The target was a bacterial DNA methyltransferase, or possibly one domain of it.

Target sequence: MTKLYNLKRQKQTRRRLRRDRTKAEAILWSRLRNRQLGYKFRRQYGIGKYVVDFCCPSVKLVVELDGGIHNSPEQAIKDRRRQKFLEDLGLRVKRYLNKDVASNLDDVLKDLFKVCKDLSVGEE

Starting binder sequence: MKEFIDKKSKQAKEIAKIYKKLKKKGDKELIKDAEELANELIDEIGKKLKDPKLAKLLKKIFLKRAGEVPPDEMFLMFKAAMQLAVAKKQ

In silico complex, binder last:
């Protein structure tokens, strides 16, 4: 009984986290699409063997949404390898918390616009 | 363009495979020859895509990573870099 209850709680937690990430992705995309910040973003964009949440190729920017939890050393190693691959390609990786996208969207958009503008000077 | 990118990525993989073996043996003259072959491939890419910054990036990637990563990863890095350079114009 206790073991089965804990497995159900873990499954429910994983489902909620996936839902929150999907919601944050939809919220941010609704404001990035159609060049709304003046830059063309692509969603769920393939780079090598990785799929990133958003990419703006013209300024070489990757945007990742983050739940703020690191669970294991194995995942940390995978995250470092992913980061190195993207950085070796000259991509800047910017991360925002899912809660900030949901609750502080205007601040996220202001920061993202500033990052794009700063990077565009370096891409000439 | 897709066919060009795949072909050049495969060539980069093959050069990287040879380069990794030569680095293990420490054969300095053959290592230099492999680097020159890689530079020739990269210059061809830069000319075809009309992108000197891409060529500069690919040279840096090869010198920094070719002896460090599996050849399949060099394929992916070259392919991704070229695809990003094409996407940059859209």

All structures and binding changes described here were computed predictions, not measurements.

## Variant 1: L84E, Q90R

The binder's L84, in helix 4, had packed against target I47 and L91, and its terminal Q90 had hydrogen-bonded to target R35 and R42. With L84E and Q90R, it was predicted to bind far worse than the starting design. No reliable pose emerged. Plausibly, glutamate put a charge into a hydrophobic patch, while arginine met like charges.

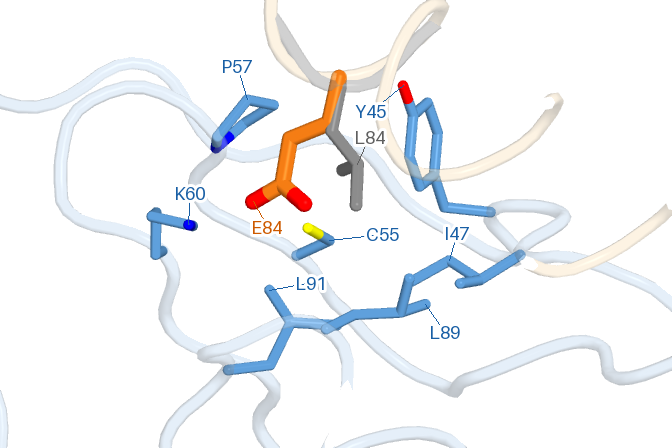
L84E overlaid on the starting pose near target I47, L89 and L91, with the old side chain gray, the new one orange and target residues blue. The close-ups each come from a single predicted structure, whose polar contacts are dashed; some don't hold up in repeat predictions, and the text doesn't count them.

## Variant 2: R65Y, A81E

R65Y replaced a helix 3 arginine that formed a salt bridge with target D88, close to target K84. A81E replaced a helix 4 alanine that grazed target L89. Predicted binding was greatly diminished, and the complex could not be placed with confidence. Losing the salt bridge or bringing a carboxylate up against leucine could each have been responsible.

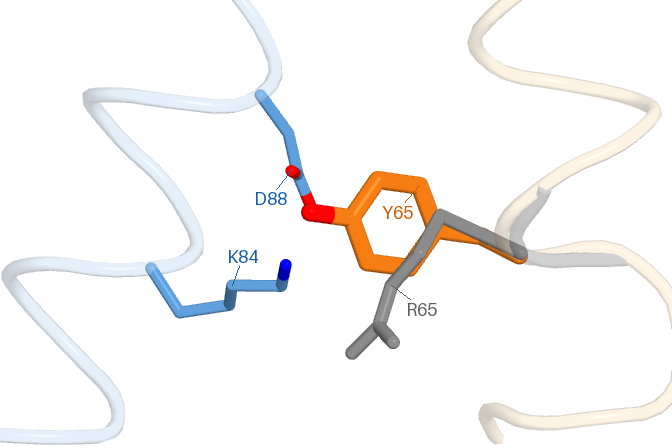
R65Y overlaid on the starting pose beside target K84 and D88.

## Variant 3: R65H, A80H, Q90K

These mutations changed the binder's R65, the partner of target D88; A80, which sat against target I47 and L89; and Q90, which bonded to target R35 and R42. The prediction was much weaker binding, again without a dependable pose. Histidine may have been too short to replace the arginine and too bulky to replace the alanine, and lysine may have been repelled by the target's arginines.

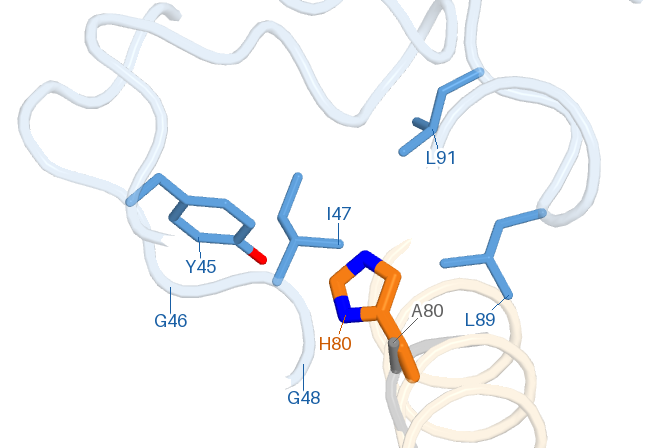
A80H among target I47, G48, L89 and L91.

## Variant 4: F4Y, K88A

F4Y lay in helix 1, with no persistent target contact. K88A shortened a helix 4 lysine that had packed on target P57 and S58 and paired with target E123. The result was a predicted improvement, and this became the best design so far. The binder's A88 kept only the P57 contact, and Y4 stayed off the interface. The salt bridge was evidently dispensable, and a small side chain may have settled more easily against the proline, although F4Y could also have contributed.

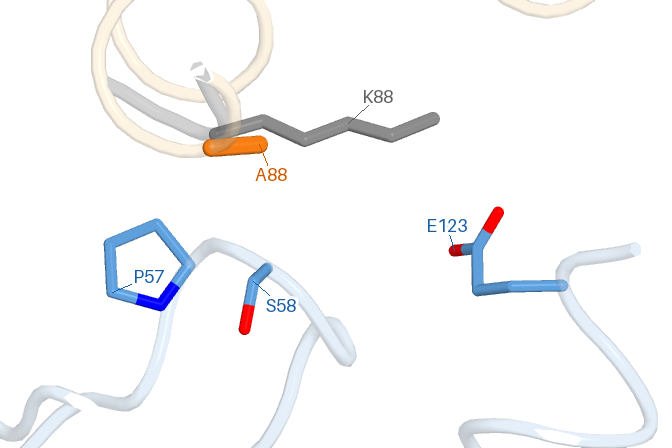
K88A with target P57, S58 and E123.

## Variant 5: K23L, K60R

Neither of the binder's lysines, K23 in helix 1 or K60 in helix 3, had touched the target consistently. The K23L, K60R variant was predicted to bind about as well as the best design so far and was not kept. Neither replacement engaged the target, which probably explains the tolerance.

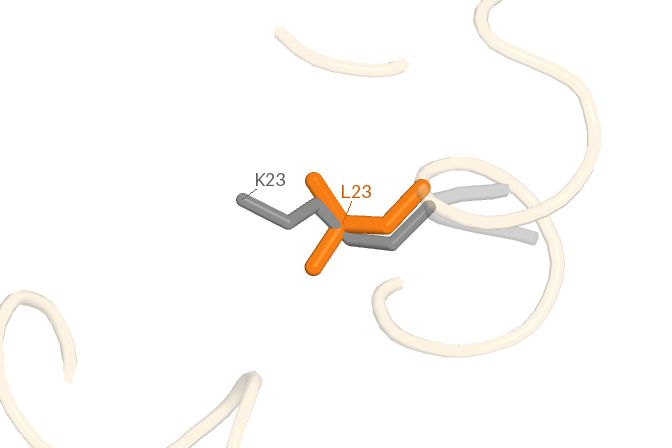
K23L, with no target residue near enough to draw.

## Variant 6: E73D, A88I

In helix 4, E73D shortened a side chain that rested on target F85, and A88I enlarged one that rested on target P57. Modelled binding fell sharply. The binder's D73 no longer held F85. Its I88 reached target P57, S58 and K60, but its Q90 lost the backbone hydrogen bond to target R35. Aspartate was probably too short, and the branched isoleucine may have displaced the end of the helix.

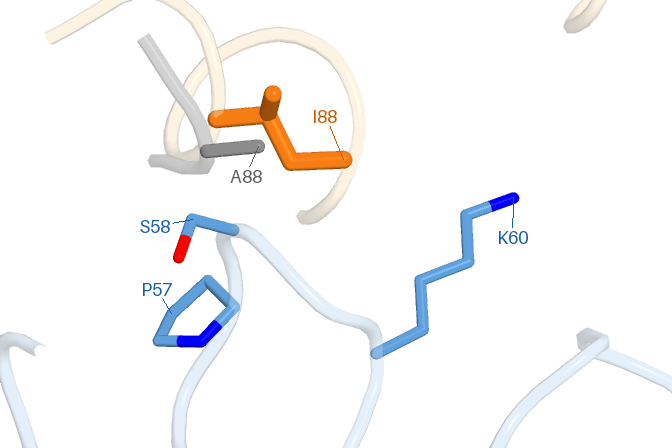
A88I against target P57, S58 and K60.

## Variant 7: Q83E, V86I

Both mutations lay in helix 4, where Q83 had brushed target Y45 and V86 had made no lasting target contact. Predicted binding strengthened, and both were carried forward. The binder's E83 still only brushed Y45 and I86 stayed clear, while L84 gained packing with target L89. That contact later appeared in poorer variants too, so the contacts did not explain the gain.

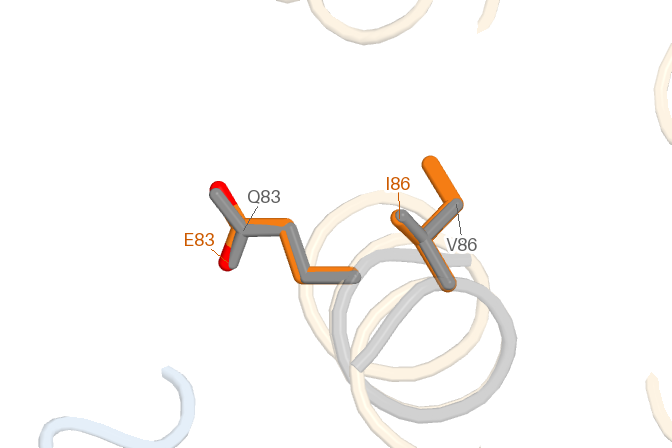
Q83E and V86I, with no target residue within drawing range.

## Variant 8: K2Q, D33K, K79A

These mutations, in helices 1, 2 and 4 respectively, replaced binder residues with no regular target contact. The outcome was a further predicted gain, making this the best design so far. The new residues also stayed off the interface, and the binder's L84 lost its contact with target L89. An effect on the binder's own fold or charge was possible, but the contacts offered no explanation.

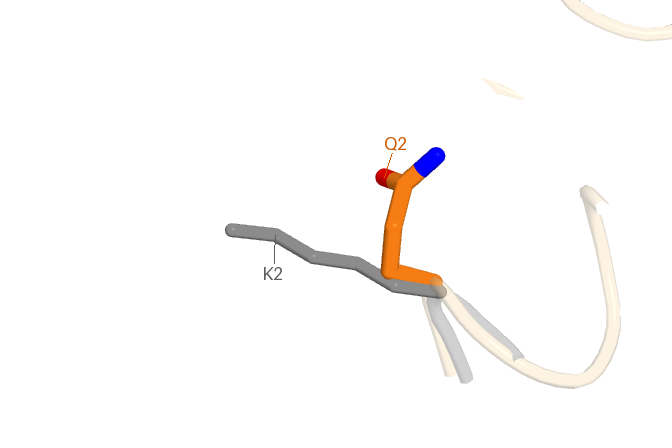
K2Q, with no target residue close enough to show.

## Variant 9: K53R, K64H, M77K

The binder's K53 had hydrogen-bonded to the backbone of target E124, K64 had sat near the like charge of target K84, and M77 had packed on target F85 and D88. The K53R, K64H, M77K variant was predicted to bind about equally well and was not adopted.

Its R53 formed a salt bridge with target E123, and H64 made no stable contact. K77 preserved methionine's packing, presumably through its long aliphatic stem, and added a salt bridge to target D88. Lost packing, including binder A80 on target I47, may have offset the new charge pairs.

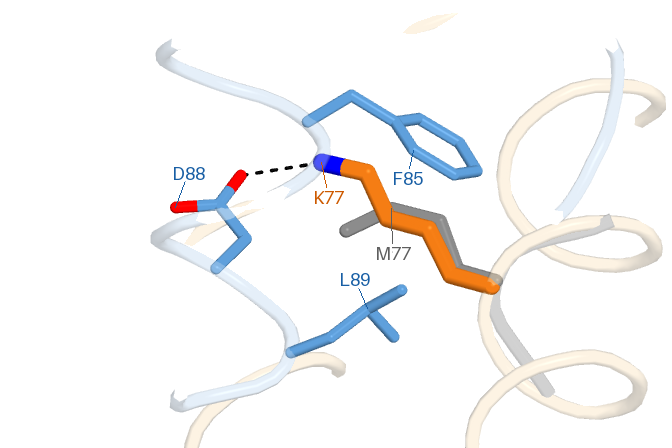
M77K beside target F85, D88 and L89.

## Variant 10: A80Q, E83Q

A80Q enlarged the alanine against target I47 and L89, while E83Q restored the original residue at the fringe of target Y45. Predicted binding was diminished. The binder's Q80 kept both contacts and hydrogen-bonded to the backbone of target G48, and Q83 made no steady contact. However, binder L84 came off target I47, and binder E73 came off target F85. Glutamine at 80 may have propped the helix away, though the reversion could also have cost something.

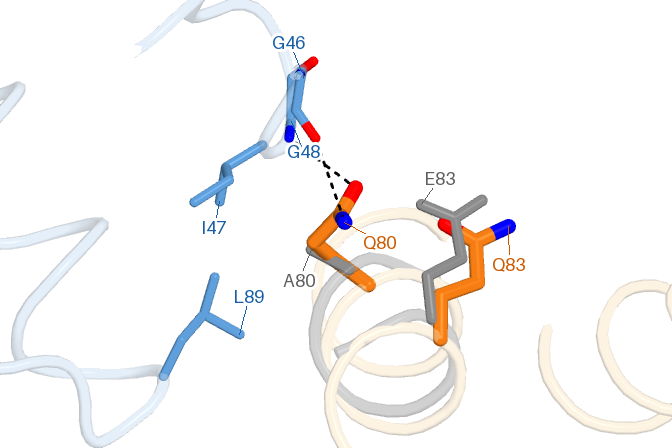
A80Q and E83Q, with target G46, I47, G48 and L89.

## Variant 11: K64R, E83K

K64R kept a positive charge near target K84, and E83K reversed the charge on a residue that skimmed target Y45. Predicted binding was essentially unchanged, and neither mutation was retained. The binder's R64 had no consistent partner, K83 still skimmed Y45, and A80 lost its contact with target I47. Position 83 therefore seemed not to require a negative charge.

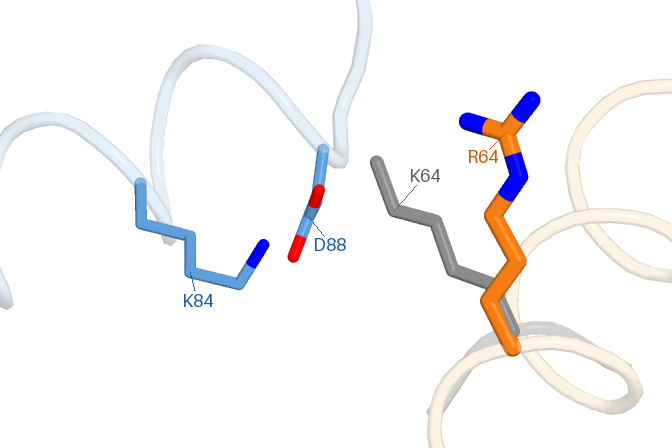
K64R near target K84 and D88.

## Variant 12: L57V, A87W

L57V trimmed a helix 3 leucine that packed on target L89, and A87W enlarged a helix 4 alanine that lay on target P57. The result was a large predicted loss of binding. The binder's V57 still met L89, and W87 spread across target R42, Y45 and P57, but binder Q90 lost its hydrogen bond to R42. The indole may have crowded that arginine, although the smaller valine could have shared the blame.

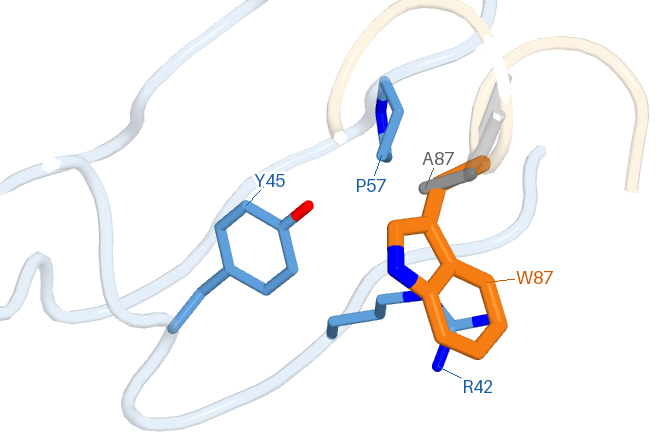
A87W against target R42, Y45 and P57.

## Variant 13: E73V, A81M

The binder's E73 had leaned on target F85, and A81 had only grazed target L89. The E73V, A81M variant was a far poorer predicted binder than the best design so far. V73 kept the F85 contact and M81 packed on L89, but binder L57, R65 and L76 lost packing with target L89, K84 and G48 respectively. Methionine may have taken up the space leucine needed, and valine is a poor helix former.

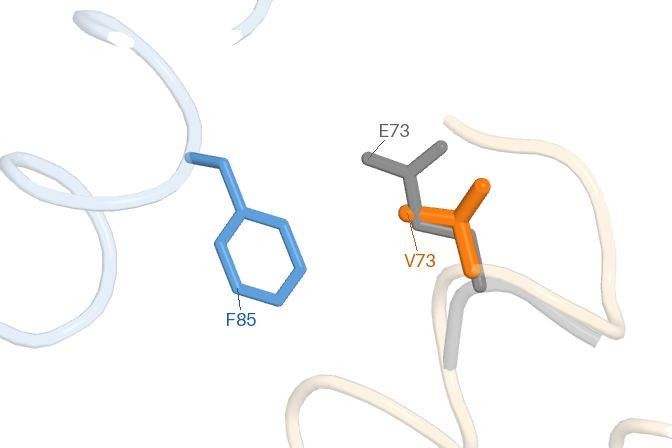
E73V beside target F85.

## Variant 14: K53I, L84F, A88L

These mutations replaced the binder's K53, bonded to the backbone of target E124; L84, packed on target I47 and L91; and A88, resting on target P57. Computed binding dropped steeply.

I53 could not make the hydrogen bond and only grazed target K60, while L88 stayed on P57. F84 touched target Y45, C55, P57, K60 and L91 but not I47. Binder L76, A80 and A87 also lost packing, suggesting that the added bulk had unseated helix 4.

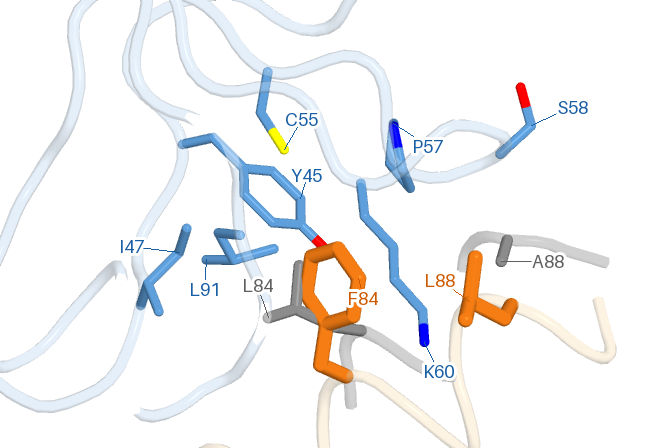
L84F and A88L among target Y45, I47, C55, P57, K60 and L91.

## Variant 15: L49F, A87L, A88E

L49F lay in helix 2, without a sustained target contact, while A87L and A88E replaced the alanines on target P57. Predicted binding weakened. The binder's F49 stayed off the interface, L87 reached target R42, Y45 and P57, and E88 shifted to target S58. Farther along the helix, binder A80 and L84 both lost target I47, and binder L76 lost target G48. Larger residues at the helix end seemed to gain local contacts at the expense of central ones.

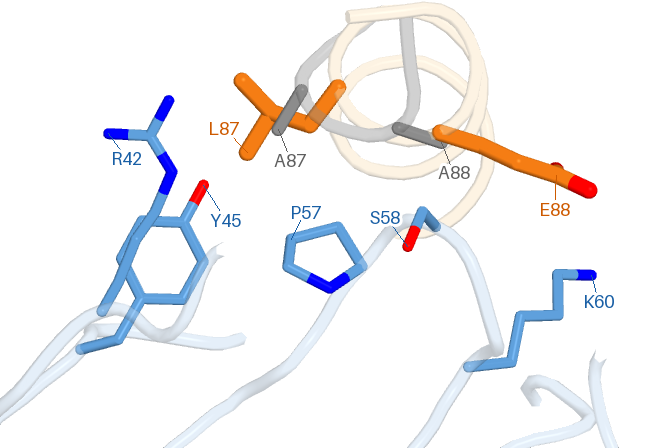
A87L and A88E near target R42, Y45, P57 and S58.

## Variant 16: L84H, A88L

L84H put a polar ring where leucine had met target I47 and L91, and A88L added bulk next to target P57. The result was a severe predicted loss, with no trustworthy pose. Histidine probably suited the hydrophobic patch poorly. However, A88L had also been present in variant 14, so neither failure could be pinned on position 84 alone.

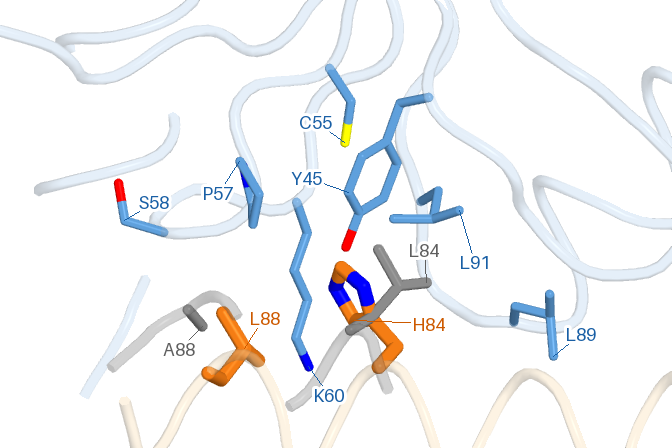
L84H and A88L with target Y45, P57, L89 and L91.

## Variant 17: M77Q, A80V

The binder's M77 had packed on target F85 and D88, and A80 on target I47 and L89. With M77Q and A80V, it was predicted to bind far worse. Q77 only brushed target F85, D88 and L89. V80 kept its partners, but binder E73 lost target F85 and binder L84 lost target I47, just as in the A80Q variant. That repetition suggested little spare room at 80, probably compounded by weaker packing at 77.

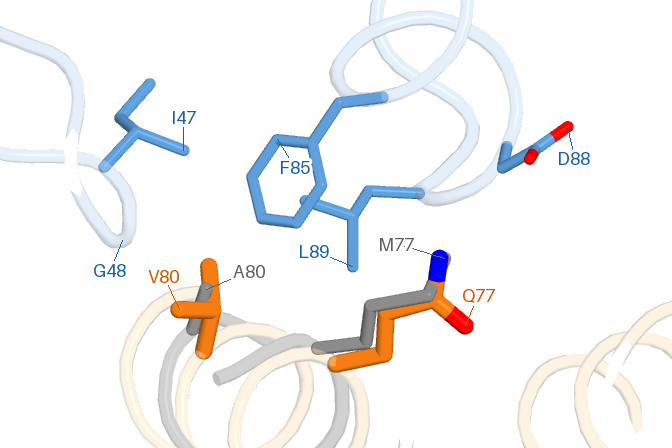
M77Q and A80V near target I47, F85, D88 and L89.

## Variant 18: L57M, M77Y

L57M changed the leucine on target L89, and M77Y changed the methionine on target F85 and D88. Predicted binding was about the same, so the best design so far stood. The binder's M57 kept L89, while Y77 packed on target F85, D88 and L89 and hydrogen-bonded to D88. Binder E73 lost target F85, though binder A80 gained it. Position 77 apparently had room for a large side chain with ample nonpolar surface.

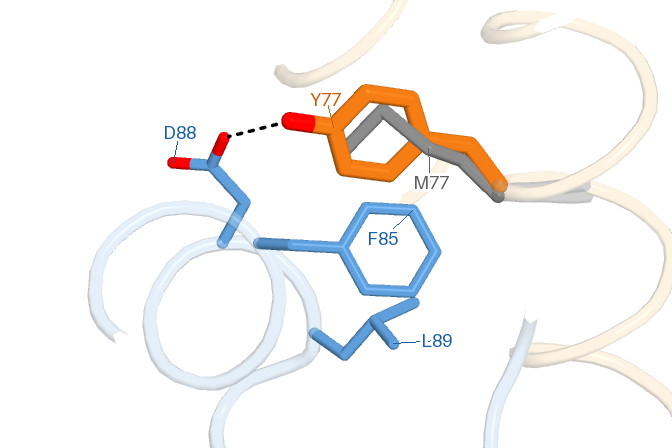
M77Y against target F85, D88 and L89.

## Variant 19: A81L, Q90L

A81L enlarged the alanine at the edge of target L89, and Q90L replaced the glutamine bonded to target R35 and R42. Modelled binding declined. The binder's L90 kept the backbone bond to R35 but lost the bond to R42. Its L81, I61 and M77 packed on target L89, while its L57 and A80 lost that contact. As with A81M, extra bulk seemed to rearrange the packing around L89 without improving it.

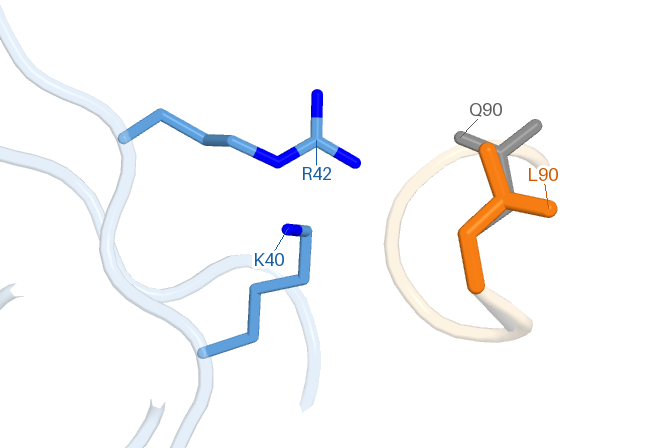
Q90L beside target K40 and R42.

## The best design and what the target wants

Variant 8 was the best overall, with a confidently modelled interface and far better predicted binding than the start. It carried K2Q, F4Y, D33K, K79A, Q83E, V86I and K88A.

Final binder sequence: MQEYIDKKSKQAKEIAKIYKKLKKKGDKELIKKAEELANELIDEIGKKLKDPKLAKLLKKIFLKRAGEVPPDEMFLMFAAAMELAIAAKQ

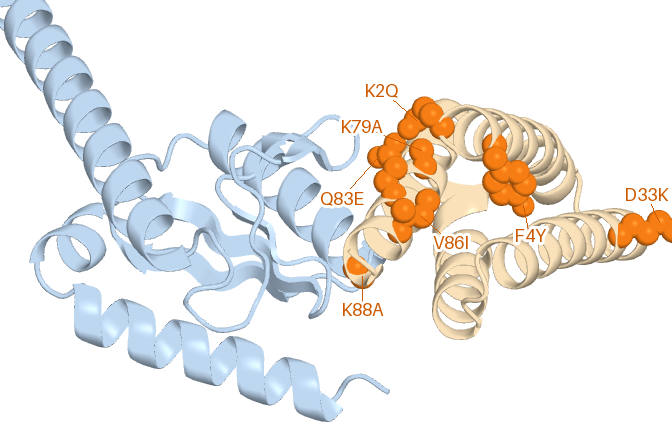
The final complex, with the target pale blue, the binder pale orange and side chains that differ from the start as orange spheres.

Of the retained mutations, only K88A changed a residue with substantial target contact. Every variant combined mutations, so preferences at single positions remained inferences.

The predictions favored a closely seated helix 4, with leucine at binder position 84 against target I47 and L91. They favored alanine at 80 against target I47 and L89, at 81 beside L89, and at 87 and 88 on target P57. Around target F85, they favored keeping binder E73 and L76, plus a side chain with good nonpolar reach at 77, where methionine, lysine and tyrosine all appeared acceptable. Leucine or methionine at binder position 57 suited target L89.

At the edges, the predictions favored binder R65 paired with target D88, binder Q90 bonded to target R35 and R42, and lysine or arginine at 53 facing the target's acidic tail. Binder positions 64 and 83 appeared permissive.

The predictions disfavored enlarging the interface alanines, putting a charged, polar or aromatic residue at 84, and shortening the side chain at 73. Added contacts and salt bridges were no guarantee of better predicted binding, especially when existing packing on target I47, F85 or L89 was lost.